# Mutations in a nanobody designed against ribonuclease VapC

The target was ribonuclease VapC from Cytophagales: MNQYLLDTNICIHYLKGDFDLKKKVRQIGRINCYISEITIAELLFGVENSAPARYQENLKRARKFELAFSAQTLPTVTGFSIYAREKARLRRLGRVIGEFDLLIGSTALRYGLTLVTRNTKDFENLAGIQLENWIDH

The starting binder was a 118-residue nanobody (VHH): QVKLEESGGGLVQAGGSLRLSCAASGRTFILFAMGWFRQTPGKERELVAAIILEIGKTHYADSVKGRFTISRDNAKSTVYLQMNSLKPEDTAVYYCAAETIYGRWDYWGPGTQVTVSS

Predicted complex (target, then binder):
């Protein structure tokens, strides 16, 4: 049985009801779909960055998502050794990856999860990463 | 630190079954995975099966896939290895081991003998 880590962009689209992602997650089983603590932080930033008229609705939606995925939210500390090793390796190769993306990708590697992302190019330089794009084909 | 204690080894005829248990005590919150290694005289220890404690994701050596099942009971800090369809080649000392959140297999049990007779 394959298990997945959903990146933040996938989670945003899931929340919006885009691209049949709720159907996809239901077919796979939510118990097989994990998220990073980083994704929660990024969703809350999006709430704070939203238009004032939308703030309370967006906050309610983000809190509902956090609660629904609480058992599926993985800590970042477990990925720190991979994060450090990959960051040093990629720096020596002159390659750049965003810090939050590196932490999320390192979590996927640590737990042996397939990372679901729309932006597979952002992660392809992580050694051993398995990637799927559930939006574009 | 962390202490690991195995149980459940013994003598069994080929085709039989055994269930190994490994209880962890101490600072178990630092553990990421637990598993089983085995060793025959003159050879190095080999990984047999492992489970990521938080999510239950399993890994098996090719030689035991479909015959062995690893499981965990996090409330008891215990992992189990169900060994079915045992072969004489499975004869070994089986060691419980634990991997920390820092990625190292630092903790080992004293080992339990499994002997599979023809």
């Amino acid at each position: 049985m394959n298990q997945y880590l959903l990146d933040t962009n996938i989670c945003i689209h899931y929340l919006k009801g885009d691209f049949d992602l709720k159907k996809k997650v239901r077919q796979i089983g939510r118990i097989n779909c994990y998220i990073s603590e980083i994704t929660i932080a990024e969703l809350l930033f999006g709430v704070e960055n939203s238009a004032p008229a939308r703030y309370q609705e967006n906050l309610k939606r983000a809190r509902k998502f956090e609660l629904a995925f609480s058992a599926q939210t993985l800590p970042t500390v477990t990925g720190f050794s991979i994060y450090a090793r990959e960051k040093a390796r990629l720096r020596r190769l002159g390659r750049v990856i965003g810090e939050f993306d590196l932490l999320i990708g390192s979590t996927a590697l640590r737990y042996g999860l397939t990372l679901v992302t729309r932006n597979t190019k952002d992660f392809e330089n992580l050694a051993g990463i398995q990637l799927e794009n559930w939006i574009d084909h | 630190q962390v202490k690991l204690e195995e149980s459940g080894g013994g003598l069994v005829q080929a085709g039989g079954s055994l269930r190994l248990s490994c209880a962890a005590s101490g600072r178990t919150f630092i553990l990421f995975a637990m598993g089983w290694f085995r060793q025959t005289p003159g050879k190095e220890r080999e990984l047999v099966a492992a489970i990521i404690l938080e999510i239950g994701k399993t890994h098996y050596a090719d030689s035991v896939k479909g015959r062995f099942t690893i499981s965990r009971d996090n409330a008891k800090s215990t992992v189990y290895l169900q060994m079915n369809s045992l072969k004489p080649e499975d004869t070994a000392v089986y060691y419980c081991a634990a991997e920390t959140i820092y990625g190292r297999w630092d903790y080992w049990g004293p080992g339990t003998q499994v002997t599979v007779s023809s």

The site comprised the target's helical residues Val77, Thr78, Ser81, Arg110 and Tyr111, the strand residue Gln3, and the loop residues Tyr34, Leu74, Gly112 and Leu113. Numbering is sequential along each chain and follows no antibody scheme. All structures and mutational effects described here come from computation rather than experiment. Each design was built on, and compared with, the best one so far, called the working design.

## CDR2 and the salt bridge from CDR3

The mutation I52T, in CDR2, made predicted affinity fall sharply. Ile52 had packed against the target's Tyr111, whereas the mutant could not be placed on the target with confidence. Threonine is smaller and more polar, and probably offered the aromatic ring too little hydrophobic surface. The starting sequence remained the working design.

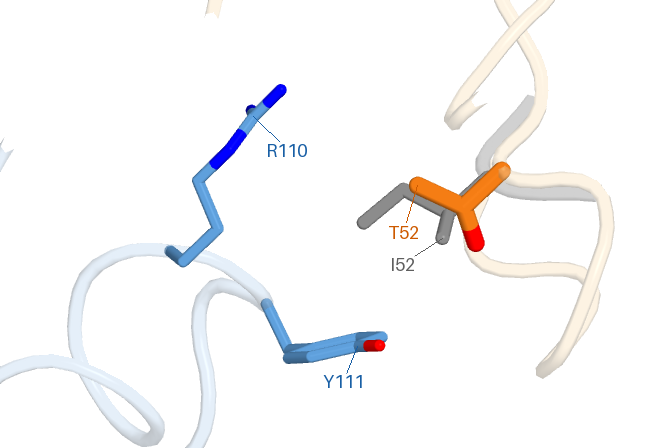
I52T near the target's Arg110 and Tyr111, with the old side chain in gray, the new one in orange and target residues in blue. Each close-up shows one of several predicted models, with close polar atoms joined by dashes; the text goes by what most predictions agree on, which may be fewer bonds.

Combining K57Q in CDR2 with E99D in CDR3 also brought a large fall in predicted affinity. Lys57 had rested against the target's Gly112, and Glu99 had formed a salt bridge with its Arg110. No reliable model of the new complex emerged. Glutamine removes a positive charge, while aspartate keeps its negative charge but has less reach. Either change could have been responsible, and neither was kept.

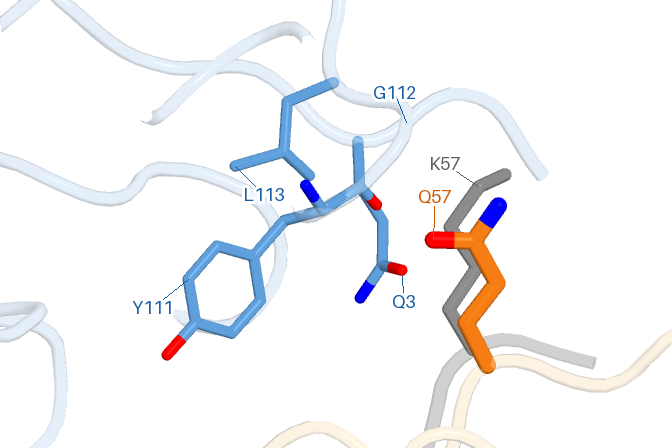
K57Q with the target's Gln3, Tyr111, Gly112 and Leu113.

With E54T and I55F, both in CDR2, predicted affinity fell. Glu54 had hydrogen-bonded to the target's Tyr111, but Thr54 made no persistent contact. Phe55 retained the packing of Ile55 on Tyr34 and Tyr111 and extended it to the target's Leu74 and Leu113. The wider hydrophobic contact thus brought no net benefit in this pair, although the two effects could not be separated. Both mutations were discarded.

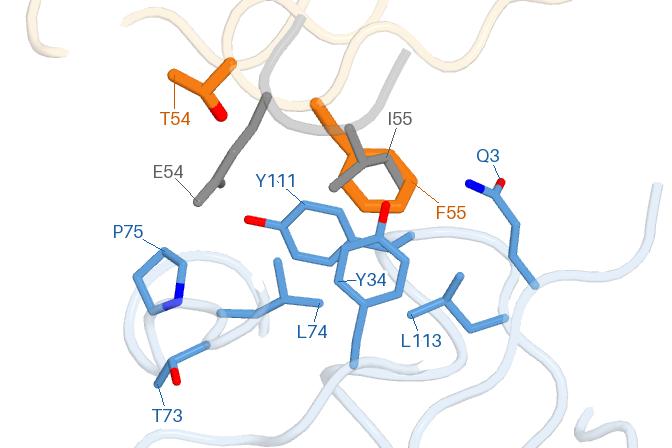
E54T and I55F with target residues including Tyr34, Leu74, Tyr111 and Leu113.

## CDR1 and its CDR3 neighbours

Predicted affinity fell steeply with F32K in CDR1, which was not retained. Phe32 had lain against the target's Thr78, Arg110 and Tyr111, and without it the binder had no dependable placement. A flat ring can pack on both a tyrosine and an arginine. Lysine lacks that surface and would probably bring a positive charge close to that of Arg110.

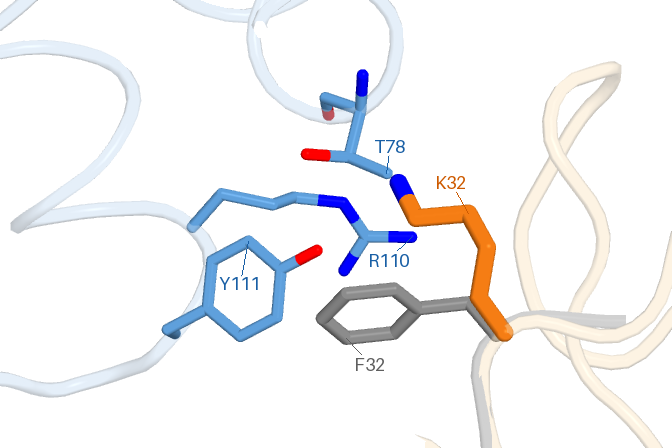
F32K, superimposed on the earlier design's pose, with the target's Thr78, Arg110 and Tyr111.

The next design paired F32Y with Y102E in CDR3, and its predicted affinity fell far below that of the working design. Tyr102 had only grazed the target's Ser81, in contrast to the broad packing of Phe32. The mutant's binding mode was too uncertain to assign new contacts or to apportion the loss, and the pair was dropped.

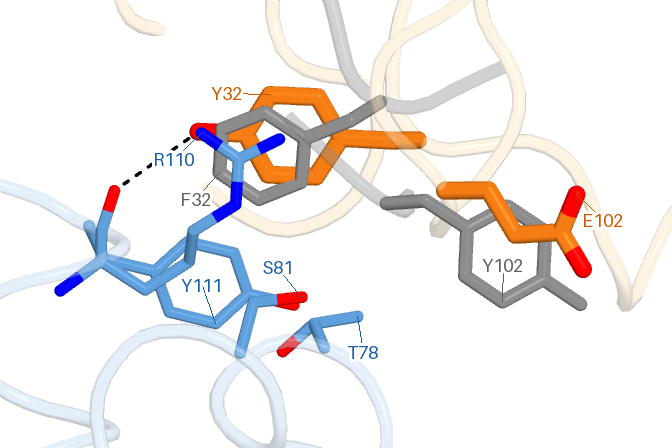
F32Y and Y102E with the target's Thr78, Ser81, Arg110 and Tyr111.

F32Y alone likewise produced a large fall in predicted affinity. The packing of Phe32 on Thr78, Arg110 and Tyr111 again gave way to an unresolved binding mode, so Y102E was not needed to explain the previous loss. Tyrosine differs only by a hydroxyl group, which suggested that the position poorly accommodated extra length or polarity. Phenylalanine stayed.

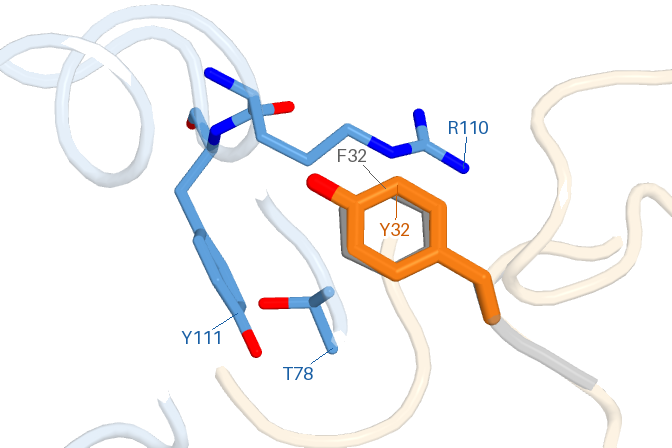
F32Y, superimposed on the earlier design's pose, with the target's Thr78, Arg110 and Tyr111.

When F29S was introduced into CDR1, predicted affinity rose. Neither Phe29 nor Ser29 touched the target consistently, so direct contacts did not explain the gain. Replacing a bulky hydrophobic residue with a small polar one may have altered how the loop presented Phe32. The F29S mutant became the working design.

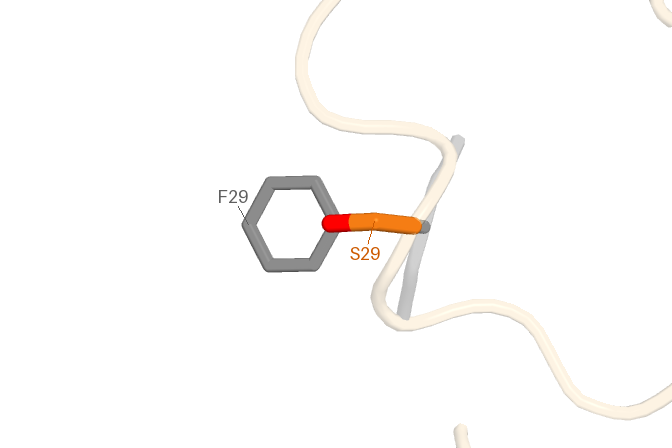
F29S, with no target residue close enough to be drawn.

Adding F32V together with I101S in CDR3 caused predicted affinity to fall heavily. In the working design, Ile101 packed on the target's Val77 and Thr78, the latter shared with Phe32. The double mutant gave no trustworthy complex. Both replacements reduced hydrophobic bulk over the same part of the target, a plausible cause that could not be assigned to either alone. Neither was carried forward.

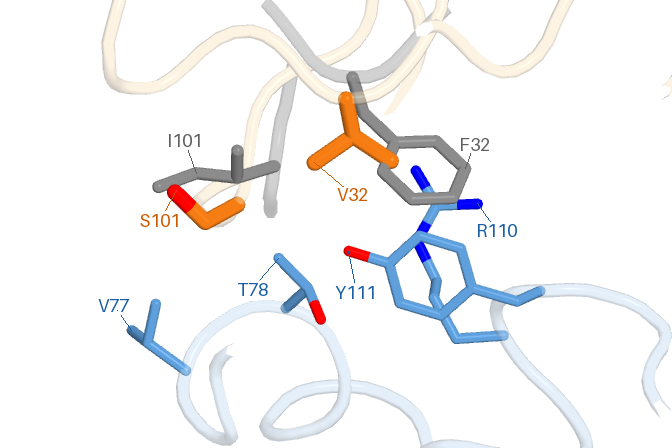
F32V and I101S with the target's Val77, Thr78, Arg110 and Tyr111.

## The CDR2 face around Tyr111 and Gly112

For K57W, the fall in predicted affinity was large. Lys57 had packed on the target's Gly112, but the tryptophan mutant could not be positioned reliably and was set aside. A glycine leaves the backbone accessible, and a slender chain with a charged tip may suit such a surface better than a broad, rigid indole.

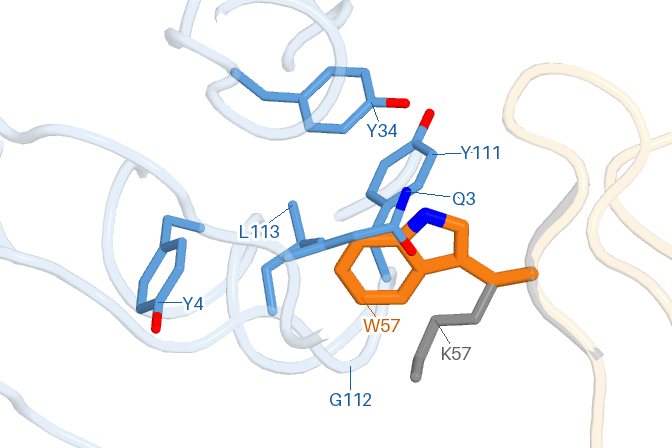
K57W, superimposed on the earlier design's pose, with target residues including Gln3, Tyr34, Tyr111 and Gly112.

E54D left predicted affinity essentially unchanged. Like Glu54, Asp54 hydrogen-bonded to the target's Tyr111, and it also packed against that residue. The shorter acid apparently served about as well as the longer one, and the working design kept Glu54.

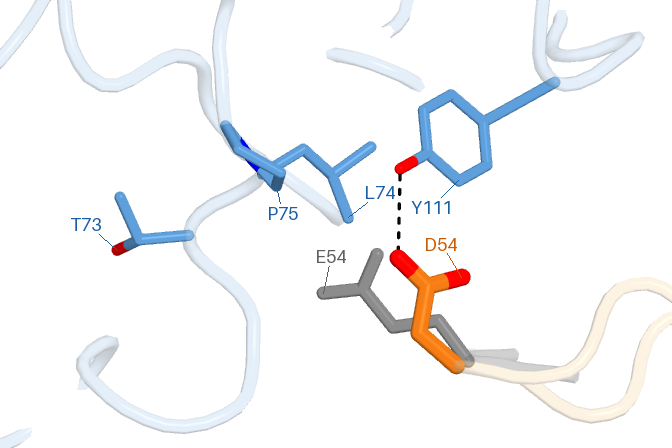
E54D with the target's Thr73, Leu74, Pro75 and Tyr111.

Predicted affinity fell markedly with K57M. Met57 packed on the target's Gln3 instead of Gly112. Methionine resembles lysine in being long and flexible but lacks its ammonium group, so shape alone seemed insufficient at this position. Lys57 was retained.

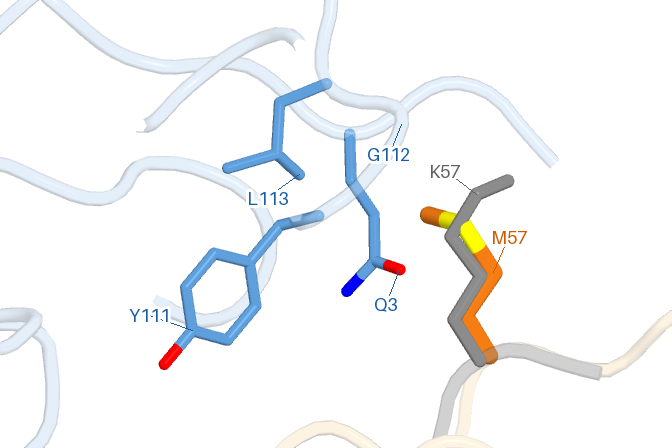
K57M with the target's Gln3, Tyr111, Gly112 and Leu113.

In the design combining E54A with T100N in CDR3, predicted affinity rose. Ala54 gave up the hydrogen bond to the target's Tyr111 and only brushed Tyr34, Leu74 and Tyr111. Asn100 made marginal contact with the target's Arg110, where the backbone of Thr100 had formed a hydrogen bond. Elsewhere, the backbone of the binder's Ile55 gained a hydrogen bond to the target's Gln3, and Lys57 now hydrogen-bonded to the backbone of Gly112.

The gain may therefore have come from a slight reseating of CDR2, although neither mutation was tested alone. The result also suggested that the lost Glu54 hydrogen bond was not sufficient to explain the earlier fall with E54T and I55F. Both new mutations joined F29S in the working design.

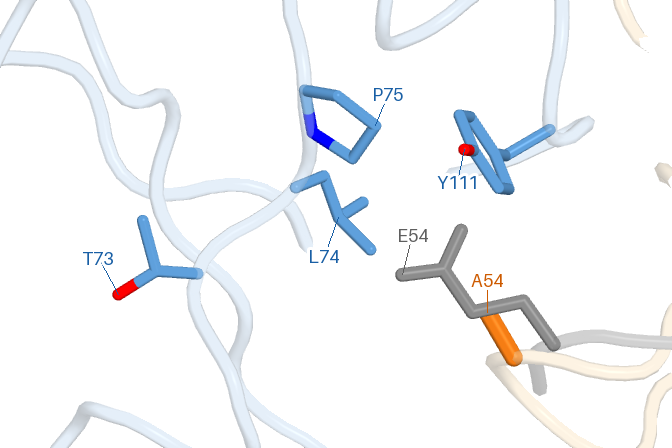
E54A with the target's Thr73, Leu74, Pro75 and Tyr111.

Reversing a charge with K57E led to a steep fall in predicted affinity. The hydrogen bond from Lys57 to the target's Gly112 backbone disappeared, and Glu57 found no lasting contact. Lysine can donate a hydrogen bond to a backbone carbonyl, which a carboxylate cannot. Together with the glutamine, tryptophan and methionine designs, this pointed to a need for both reach and positive charge, and Lys57 stayed.

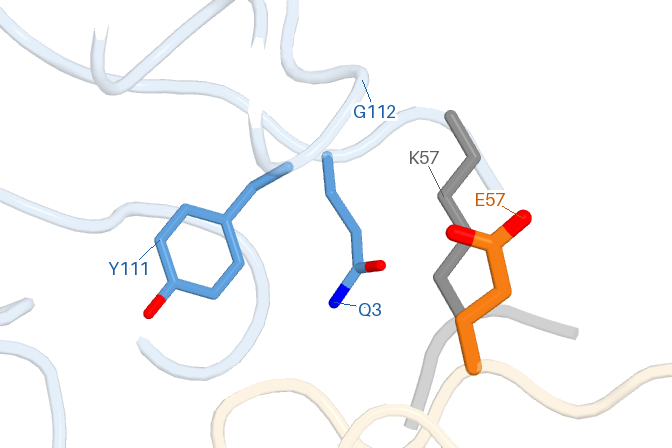
K57E with the target's Gln3, Tyr111 and Gly112.

## The patch formed by Thr78, Arg110 and Tyr111

With F32T, predicted affinity fell by a wide margin. Phe32 had still spanned the target's Thr78, Arg110 and Tyr111, whereas the mutant's position on the target was uncertain. A short, polar side chain was probably unable to cover this patch, and the mutation was rejected.

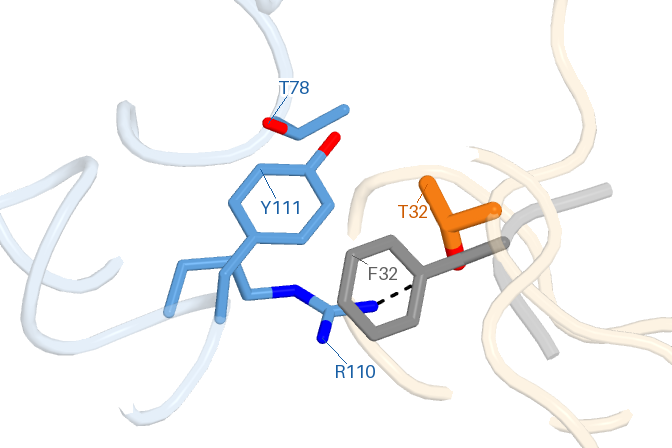
F32T with the target's Thr78, Arg110 and Tyr111.

F32Y was then combined with I101L, and predicted affinity fell sharply. On this background Tyr32 could be modelled at the interface. It packed on the target's Arg110 and Tyr111 and hydrogen-bonded to the Arg110 backbone, but no longer packed on Thr78. Leu101 preserved the contacts of Ile101 with Val77 and Thr78. Since F32Y alone had been harmful earlier, it was the likelier cause despite its new hydrogen bond, though a cost from leucine could not be excluded. The working design was unchanged.

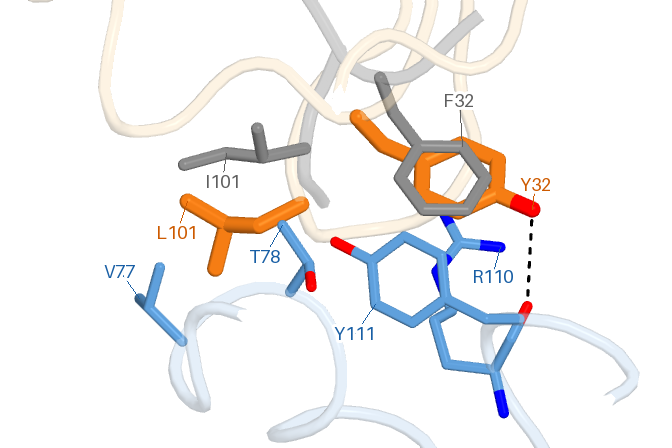
F32Y and I101L with the target's Val77, Thr78, Arg110 and Tyr111.

A large fall in predicted affinity also followed F32L with N100Y. Leu32 packed on the target's Arg110 and Tyr111 but lost Thr78. Tyr100 replaced the faint contact of Asn100 with a hydrogen bond from its backbone to Arg110, and the binder's Tyr102 gained packing on the target's Phe80. These additions may have failed to offset the reduced coverage at position 32, but the two mutations were not separated. Neither was kept.

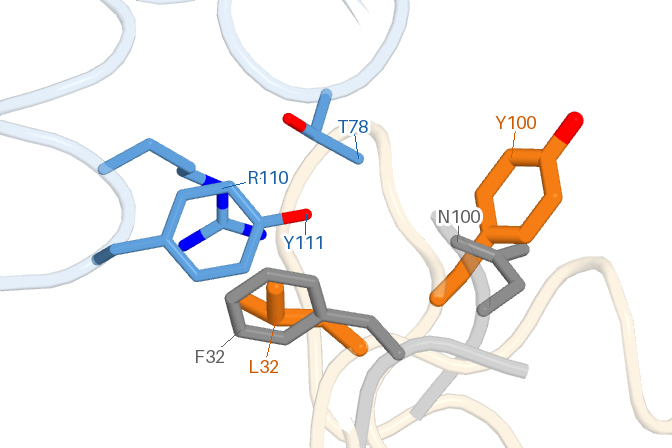
F32L and N100Y with the target's Thr78, Arg110 and Tyr111.

## The complete interface

The best design carried F29S, E54A and T100N. Its predicted affinity was far above that of the starting nanobody, although its interface was modelled with only moderate confidence.

Its sequence was: QVKLEESGGGLVQAGGSLRLSCAASGRTSILFAMGWFRQTPGKERELVAAIILAIGKTHYADSVKGRFTISRDNAKSTVYLQMNSLKPEDTAVYYCAAENIYGRWDYWGPGTQVTVSS

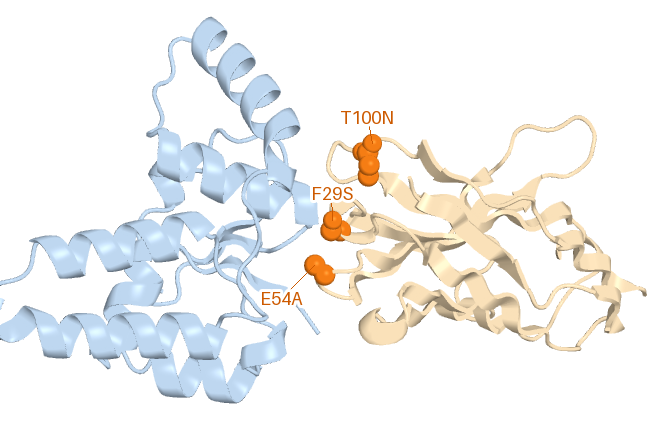
The whole final complex, with the target in pale blue, the binder in pale orange and side chains that differ from the start as orange spheres.

The predictions favored a binder that surrounded the target's Tyr111 with hydrophobic side chains: phenylalanine at 32, which also covered Thr78 and Arg110, and isoleucine at 52 and 55. Ile55 additionally packed on Tyr34 and hydrogen-bonded to Gln3 through its backbone. Lysine was preferred at 57, reaching the Gly112 backbone. The best design also retained Glu99 for the Arg110 salt bridge and the hydrophobic Ile101 over Val77 and Thr78, though neither was varied alone. The gains came at positions left with little direct contact, through serine at 29 and the pairing of alanine at 54 with asparagine at 100.

The predictions argued against replacing Phe32, even with tyrosine, against a small polar residue at 52, and against neutral or acidic residues at 57. Additional packing or hydrogen bonds were not favored in designs that also altered Phe32 or Ile55.